The target is a NifU family protein from Chloroflexota, possibly one domain of it: MNDLYERVDKALDEIRPYIHSHAGDVNIVDVSEDGVVKIQMVGTCHGCPMSMLTLRLGIERILIDKVEGVTSVISIRPDEIDFDEIESPNAATS

The starting design is an 85-residue minibinder: SSIEDLIDYLIDYFEDDDDMREDFELIKNMVRGIGDFSPDDRRTLMDLLASIIRAARDGRYDEVYELVEEVVIKLFKIIFDKISQ

Predicted complex (target, then binder):
């Protein structure tokens, strides 16, 4: 279980230099046993810009190719959908 | 680079539009991370960015969104090819 999480995190580290900015990063929220990876994009999502959806699809294609066991990737906005973690420590707010 | 110059123009053009400005800041990070582009990829990106500038100045924001998506898709394909090798 932690092995899949660690492999996903290492693969994301190869992507992070391309997408990392002062305003943006990608965090793993969860990795399920059946290979669904939940990610959260921090600092780039004040609305729903079209590039954020395309970014998720690009990350998904990369993770499926590089990490055995990954089946899909979903993106979770920090504060809008069935997200019970809105009380998380101040990492998701300014 | 001339690609980054066009992106910087768009960031400044949209400085009061947080969503669009953040889209172009993301694009700039991807371009800087890739570093070098083939002549064909450079030409394609330059053409797309010039088209975005023209659409933005004409007020055709639906076209701006579509072209931004095309740029991001192309950049991901380039990144995928780099990290898959």
């Amino acid at each position: 279980m932690n092995d899949l999480y660690e492999r996903v995190d290492k693969a994301l580290d190869e992507i992070r230099p391309y997408i990392h900015s002062h305003a943006g990063d990608v965090n793993i929220v969860d990795v399920s046993e059946d290979g669904v990876v939940k990610i959260q994009m921090v600092g780039t999502c004040h609305g729903c810009p079209m590039s954020m959806l395309t970014l998720r699809l690009g990350i998904e294609r990369i993770l499926i190719d590089k990490v055995e066991g990954v089946t899909s990737v979903i993106s979770i906005r920090p504060d809008e959908i069935d997200f019970d973690e809105i009380e998380s420590p101040n990492a998701a707010t300014s | 680079s001339s690609i980054e110059d066009l992106i910087d123009y768009l960031i400044d053009y949209f400085e009061d539009d947080d969503d669009m400005r953040e889209d172009f800041e993301l694009i700039k990070n991807m371009v800087r991370g890739i570093g070098d582009f083939s002549p064909d990829d450079r030409r394609t990106l330059m053409d797309l960015l010039a088209s975005i500038i023209r659409a933005a100045r004409d007020g055709r924001y639906d076209e701006v969104y579509e072209l931004v998506e095309e740029v991001v898709i192309k950049l991901f394909k380039i990144i995928f090819d780099k990290i898959s090798q």

The site is a mostly helical surface where target Ile15, Tyr18, Leu55, Gly58, Ile59 and Ile62 form a hydrophobic patch, accompanied by polar Ser21, Ser51 and Thr54 and charged Asp65 and Lys66. The binder meets it with helices 2 and 4. All structures and binding outcomes here are computed, not measured. Each mutant builds on the best design so far; swapped residues are the binder's, and the residues they touch are the target's.

Problem. Glu22 grazes target Thr44, Cys45 and His46, Glu69 rests on Met50, and Phe76 covers Leu55, Gly58, Ile59 and Ile62. How does p.Glu22Ser/p.Glu69Val/p.Phe76Met fare?

Solution. It ranks higher and is carried forward. The pose shifts: on helix 2, Ser22 hydrogen-bonds to target His22 and Ser51, and binder Asp19 to the Met50 and Ser51 backbone. On helix 4, Val69 meets Leu57, and Met76 trades Leu55 for Ile15. Flexible methionine may fit the patch better, though no swap earns sole credit.

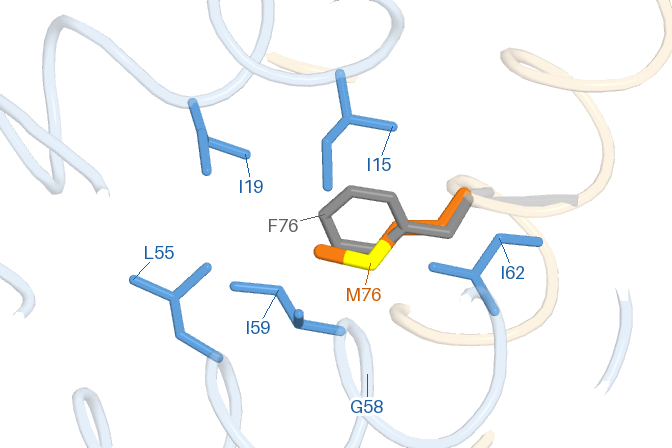
The p.Phe76Met swap, old side chain gray and new orange, is shown with target Ile15, Leu55, Gly58, Ile59 and Ile62 in blue. Only one of the repeated predictions is pictured each time, with dashes for its possible hydrogen bonds; a bond that most other predictions lack is treated as absent in the text.

Problem. Asp23 hydrogen-bonds to target Ser51 and Thr54, Met76 occupies the hydrophobic patch, and Phe80 touches Ala11, Glu14, Ile62 and Lys66. What does p.Asp23Tyr/p.Met76Leu/p.Phe80Tyr do?

Solution. The mutant is predicted to bind far worse and is dropped. No reliable pose emerges, so contacts cannot identify the cause.

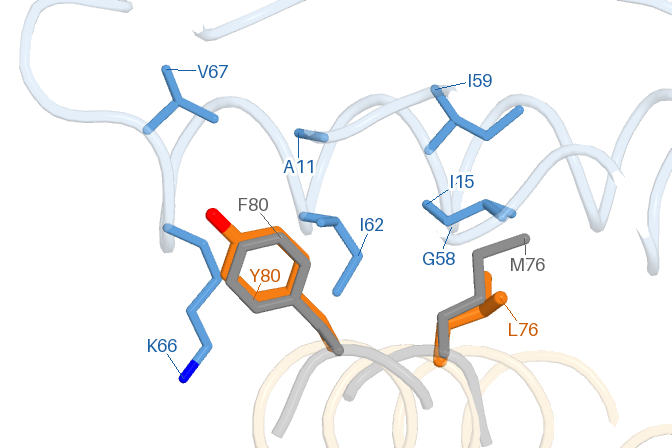
The p.Met76Leu/p.Phe80Tyr swaps appear with target Ala11, Ile15, Ile62 and Lys66.

Problem. Asp19 lies against target Cys48, Pro49 and Met50 and hydrogen-bonds to nearby backbone, while Phe80 sits by Ile62. Where does p.Asp19His/p.Phe80Tyr rank?

Solution. Far lower, and it is discarded. Its placement is uncertain, but histidine may be unable to reproduce aspartate's backbone bonds.

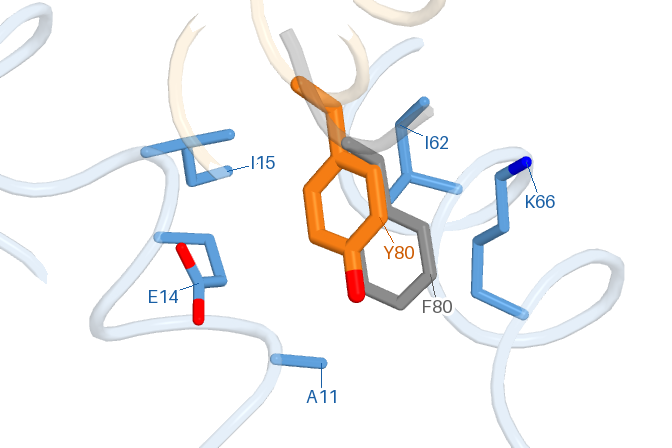
Target Ala11, Glu14, Ile15, Ile62 and Lys66 accompany p.Phe80Tyr.

Problem. Asn29 hydrogen-bonds to target Ser21, Tyr65 leans on Met50, and Phe80 still meets Ile62. What follows from p.Asn29Thr/p.Tyr65Phe/p.Phe80Tyr?

Solution. The set is computed to be strongly unfavorable and is not kept. Like both earlier Tyr80 mutants, it lacks a dependable pose. Burying that hydroxyl may be costly, although the swap is never tested alone.

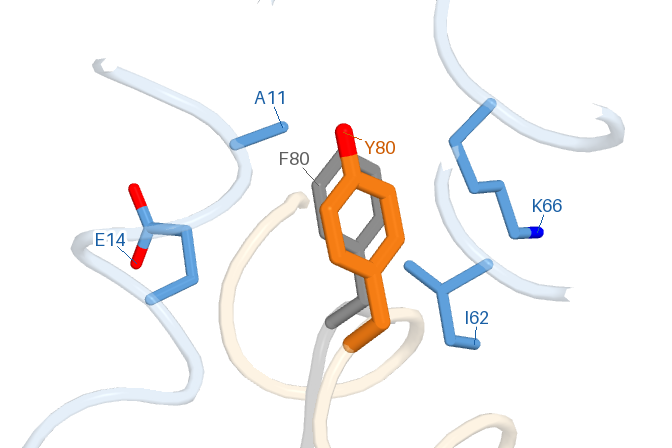
Here p.Phe80Tyr is drawn with target Ala11, Glu14, Ile62 and Lys66.

Problem. Met20 has no consistent partner, and Ile79 touches target Ile15 and Tyr18. How does p.Met20Phe/p.Ile79Met compare?

Solution. It ranks far lower and is set aside. The complex is unresolved; perhaps compact isoleucine fits against Tyr18 better than methionine does.

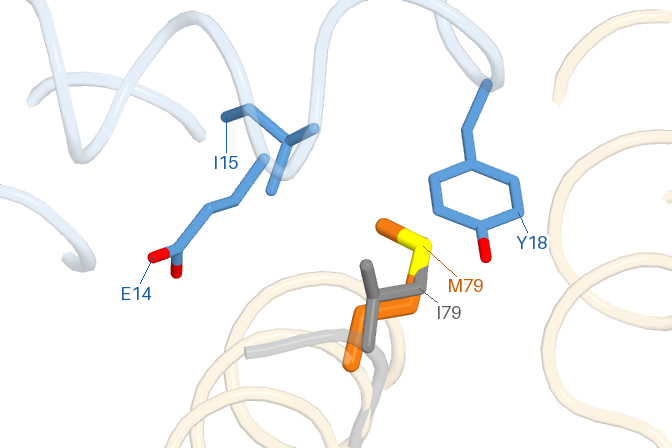
The p.Ile79Met swap appears beside target Glu14, Ile15 and Tyr18.

Problem. On helix 2, Asp23 bonds to target Ser51 and Thr54, and Leu26 contacts Ile19 and His22. What about p.Asp23Tyr/p.Leu26Val?

Solution. Predicted binding is far worse, so neither swap stays. With no trustworthy pose, we can only suspect that tyrosine crowds a polar spot or that valine lacks leucine's reach.

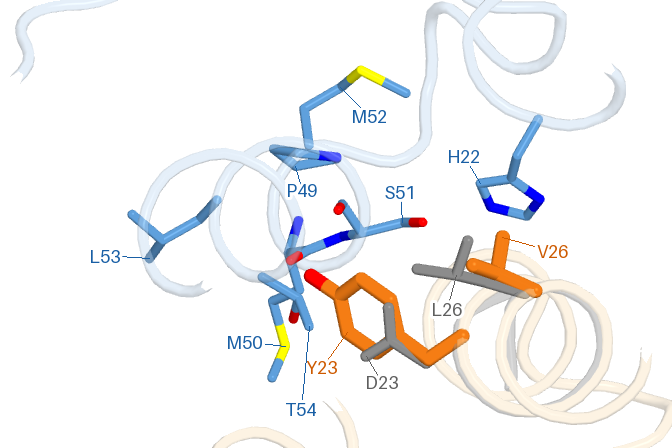
The p.Asp23Tyr/p.Leu26Val swaps are shown with target His22, Met50, Ser51 and Thr54.

Problem. Asp19 holds the target backbone at Met50 and Ser51, Leu26 meets Ile19 and His22, and Ile73 rests on Arg61. How does p.Asp19Tyr/p.Leu26Gln/p.Ile73Phe fare?

Solution. This mutant ranks far lower and is dropped. It cannot be placed reliably; added bulk at 19 and 73 or polarity at 26 could be responsible.

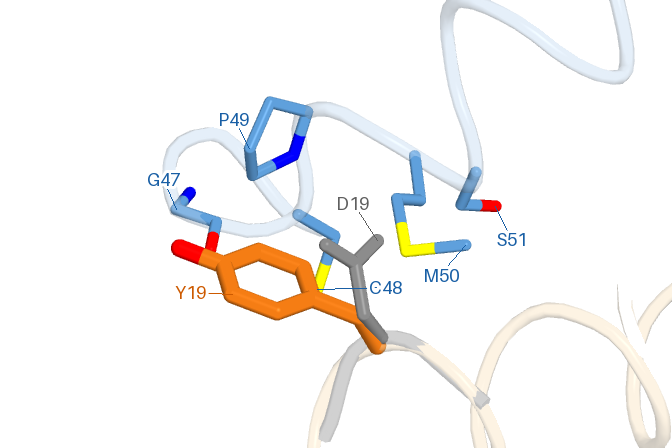
Target Gly47 through Ser51 are drawn with p.Asp19Tyr.

Problem. Asp23 bonds to target Ser51 and Thr54, Ile73 touches Arg61, and Phe80 spans Ala11, Glu14, Ile62 and Lys66. What does p.Asp23Asn/p.Ile73Val/p.Phe80Ile bring?

Solution. It is computed to be favorable and becomes the best design so far. Asn23 keeps the Thr54 bond, Val73 adds Gly58, and Ile80 settles on Ile15 and Ile62, though binder Asp19 loses its backbone bonds. Smaller aliphatic side chains may seat helix 4 more snugly.

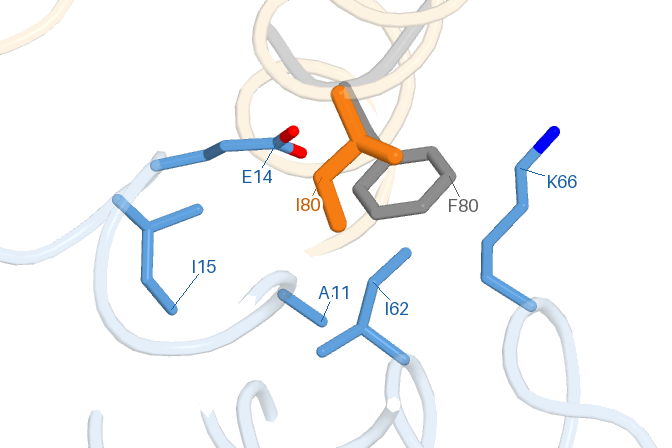
The p.Phe80Ile swap appears among target Ala11, Glu14, Ile15, Ile62 and Lys66.

Problem. Asn23 hydrogen-bonds to target Thr54. What happens with p.Asn23Thr alone?

Solution. The ranking is essentially unchanged, and Asn23 stays. Thr23 bonds to the target Ser51 backbone instead; binder Asp19 regains a backbone bond while Asn29 loses its bond to target Ser21. Position 23 seems to accept various small polar side chains.

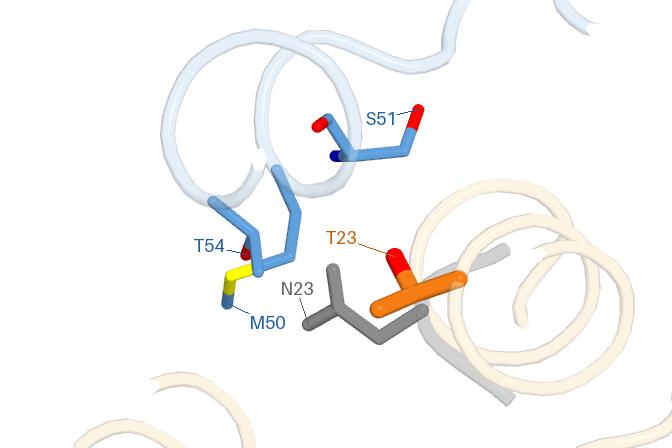
Target Met50, Ser51 and Thr54 accompany p.Asn23Thr.

Problem. Leu26 lies against target His22 and Leu55, and Asn29 bonds to Ser21. Where does p.Leu26Phe/p.Asn29Pro land?

Solution. It is predicted to bind worse and is not kept. Phe26 adds target Tyr18, but Pro29 only brushes Tyr18 and Ser21, and binder Ile34 and Ile80 lose Tyr18 and Ile15, respectively. Proline gives up the hydrogen bond and probably strains helix 2.

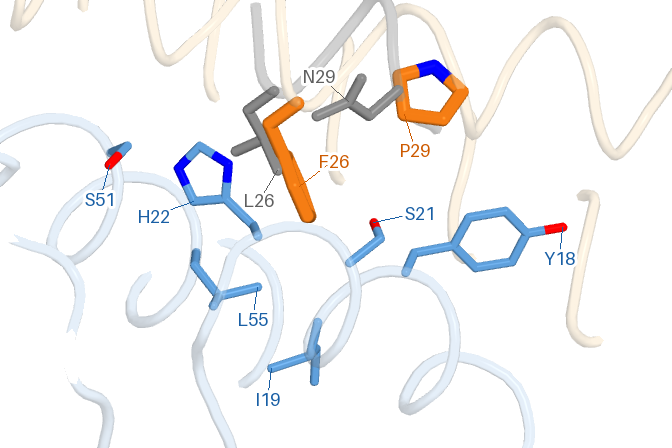
The p.Leu26Phe/p.Asn29Pro swaps appear with target Tyr18, Ser21, His22 and Leu55.

Problem. Glu70 makes no lasting contact, Val72 touches target Thr54, and Met76 covers Ile15, Gly58, Ile59 and Ile62. What comes of p.Glu70Met/p.Val72Thr/p.Met76Tyr?

Solution. The trio is computed to be strongly unfavorable and is discarded. Met70 finds no partner, Thr72 stays on Thr54, and Tyr76 bonds to the Thr54 backbone but leaves Ile15 and Ile59. Binder Lys77 also loses contacts, including its salt bridge to target Asp65. New hydrogen bonds apparently cannot repay these losses.

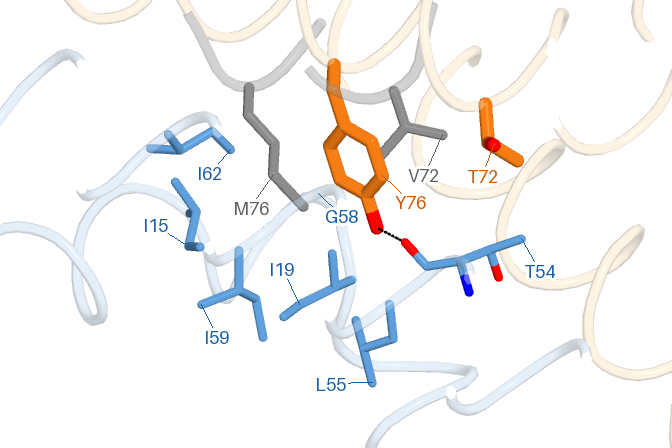
The p.Val72Thr/p.Met76Tyr swaps are drawn with target Ile15, Thr54, Gly58, Ile59 and Ile62.

Problem. Binder Tyr65 rests on target Met50 and Leu57 and hydrogen-bonds to Thr54. What does p.Tyr65Phe do by itself?

Solution. Binding is predicted to be better, and the swap is kept. Phe65 gives up the bond but nestles against Met50, Leu53, Thr54 and Leu57, suggesting that this largely nonpolar surface prefers a plain ring. The earlier mutant carrying Phe65 probably suffered from its other swaps.

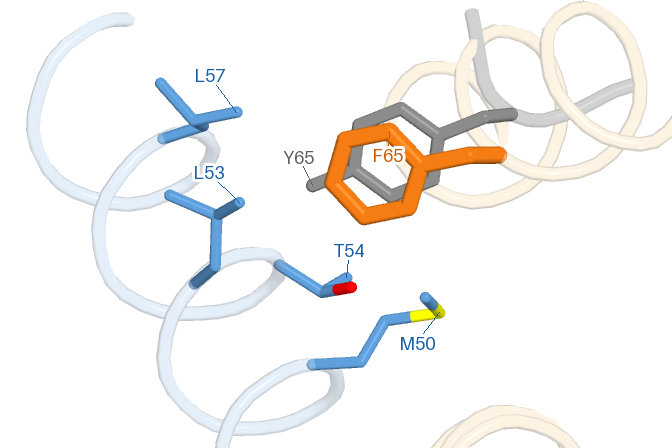
Target Met50, Leu53, Thr54 and Leu57 are shown with p.Tyr65Phe.

Problem. Leu26 touches target Ile19, His22 and Leu55, and Met76 lies over Gly58 and its neighboring isoleucines. How does p.Leu26Ala/p.Met76Trp compare?

Solution. It ranks far lower and is dropped. No convincing pose forms; alanine may leave a gap, and tryptophan may be too large for the patch.

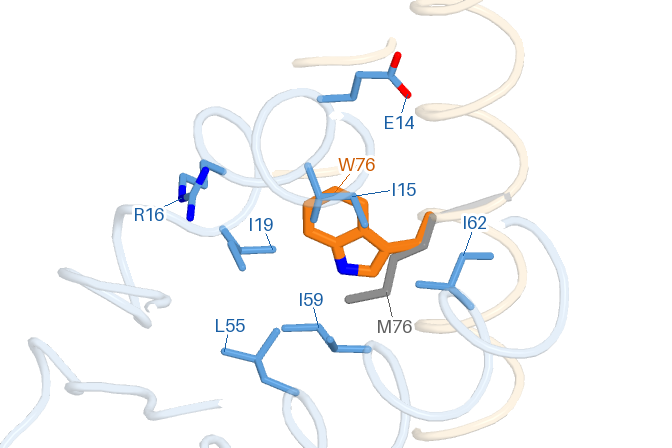
The p.Met76Trp swap appears with target Ile15, Ile19, Leu55, Ile59 and Ile62.

Problem. Ile79 touches target Tyr18, Asp81 forms a salt bridge with Lys66, and Ile83 meets Glu14. What about p.Ile79Met/p.Asp81Asn/p.Ile83Leu?

Solution. Far worse binding is predicted, so the best design so far stands. Met79 and Leu83 keep the same partners, but neutral Asn81 lets go of Lys66, and binder Ser22 loses its bonds to target His22. The missing charge is a plausible cause, though Met79 also features in an earlier large drop.

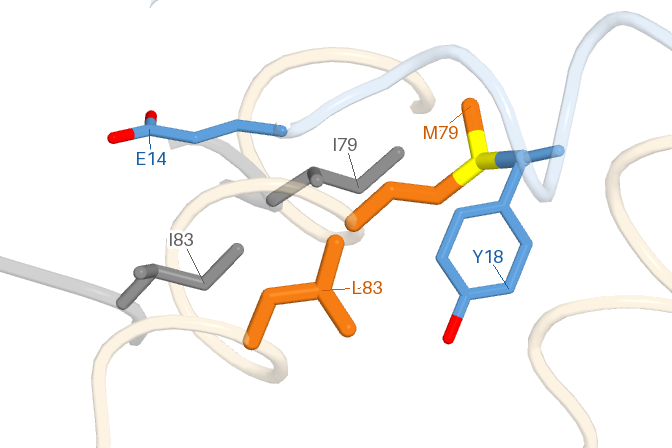
Target Glu14 and Tyr18 accompany p.Ile79Met/p.Ile83Leu.

Problem. Asp19 contacts target Pro49 and Met50, Glu25 skims His22, and Lys77 lies along Ile62, Asp65 and Lys66. Where does p.Asp19Glu/p.Glu25Arg/p.Lys77Arg rank?

Solution. Lower, and it is set aside. Glu19 adds Cys48, Arg25 remains peripheral, and Arg77 forms a salt bridge with Asp65. However, binder Leu26 and Met30 lose target Ile19, and Asn29 loses its Ser21 bond, suggesting that helix 2 sits less well.

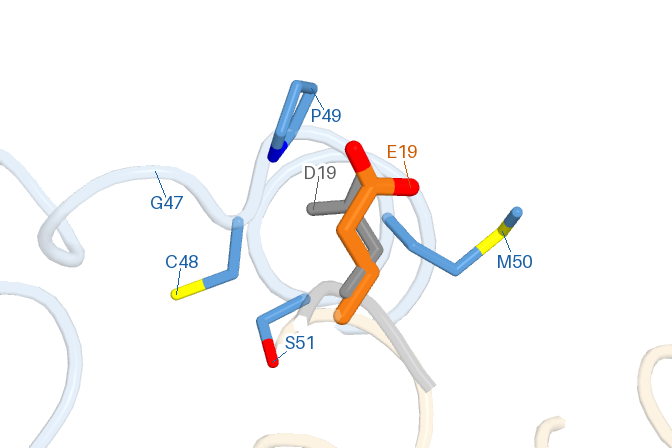
The p.Asp19Glu swap is drawn with target Cys48, Pro49, Met50 and Ser51.

Problem. Tyr13 on helix 1 has no regular target contact, while Ile83 touches target Glu14. What follows from p.Tyr13Phe/p.Ile83Ala?

Solution. The pair is computed to be favorable and is carried forward. Phe13 remains without a partner, Ala83 still meets Glu14, and binder Ile79 now reaches it too. Bulk seems unnecessary at 83, but the contacts explain little of the gain.

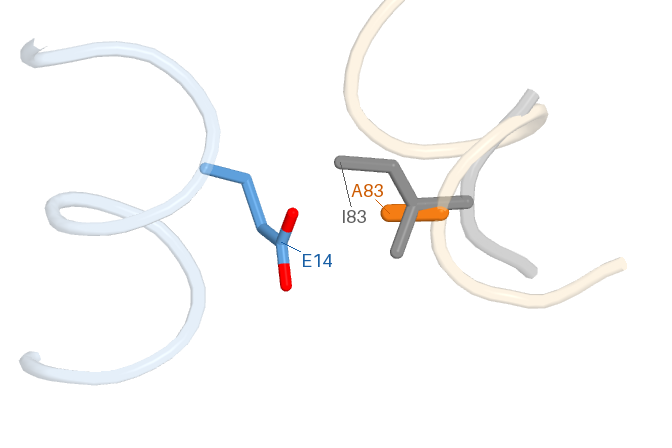
The p.Ile83Ala swap appears beside target Glu14.

Problem. Binder Thr44 on helix 3 has no stable partner; Lys77 touches target Ile62 and Lys66 and forms a salt bridge with Asp65. How does p.Thr44Ile/p.Lys77Ser fare?

Solution. It ranks higher, and both swaps stay. Ser77 hydrogen-bonds to Lys66, and binder Glu70 gains a salt bridge with target Arg61. Removing a positive charge near Lys66 may help, which fits the Arg77 result, although Ile44, still off the interface, could contribute through the fold.

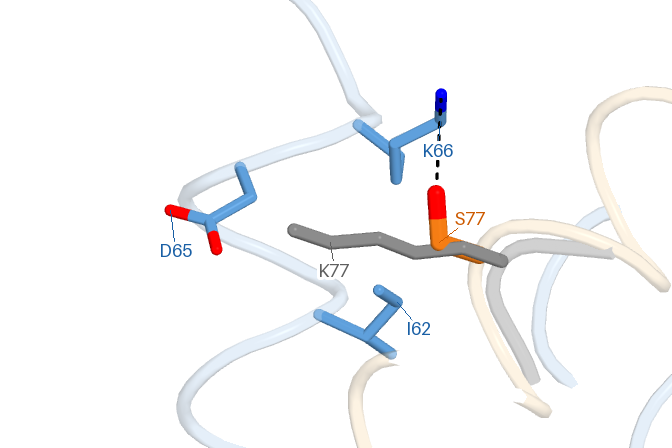
Target Ile62, Asp65 and Lys66 are shown with p.Lys77Ser.

That mutant is the best overall, and it is predicted to bind far better than the start, with a confidently modelled interface: SSIEDLIDYLIDFFEDDDDMRSNFELIKNMVRGIGDFSPDDRRILMDLLASIIRAARDGRYDEVFELVVEVVVKLMSIIIDKASQ

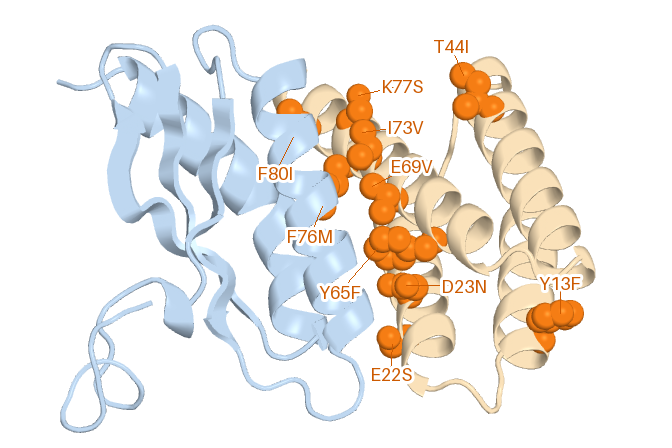
The final complex shows the target in pale blue, the binder in pale orange, and side chains that differ from the start as orange spheres.

What, then, does this target want? On binder helix 4, the predictions favor a fitted hydrophobic face: Phe65 against target Met50, Leu53 and Leu57, valines at 69, 72 and 73, Met76 over Gly58 and the surrounding isoleucines, Ile79 on Tyr18, and Ile80 on Ile15 and Ile62. Alongside it, they favor acidic Glu70 and Asp81 facing target Arg61 and Lys66, and small residues at 77 and 83. On helix 2, they favor Leu26 against target His22 and Leu55, Met30 against Tyr18, and short polar side chains at 19, 22, 23 and 29.

Among the gains, only Phe65 is isolated, so the other preferences are inferred from grouped swaps and modelled contacts. With that caution, the predictions argue against aromatic rings at 19, 23, 76 and 80, replacing Leu26 or Ile79, proline at 29, and removing the charge at 81.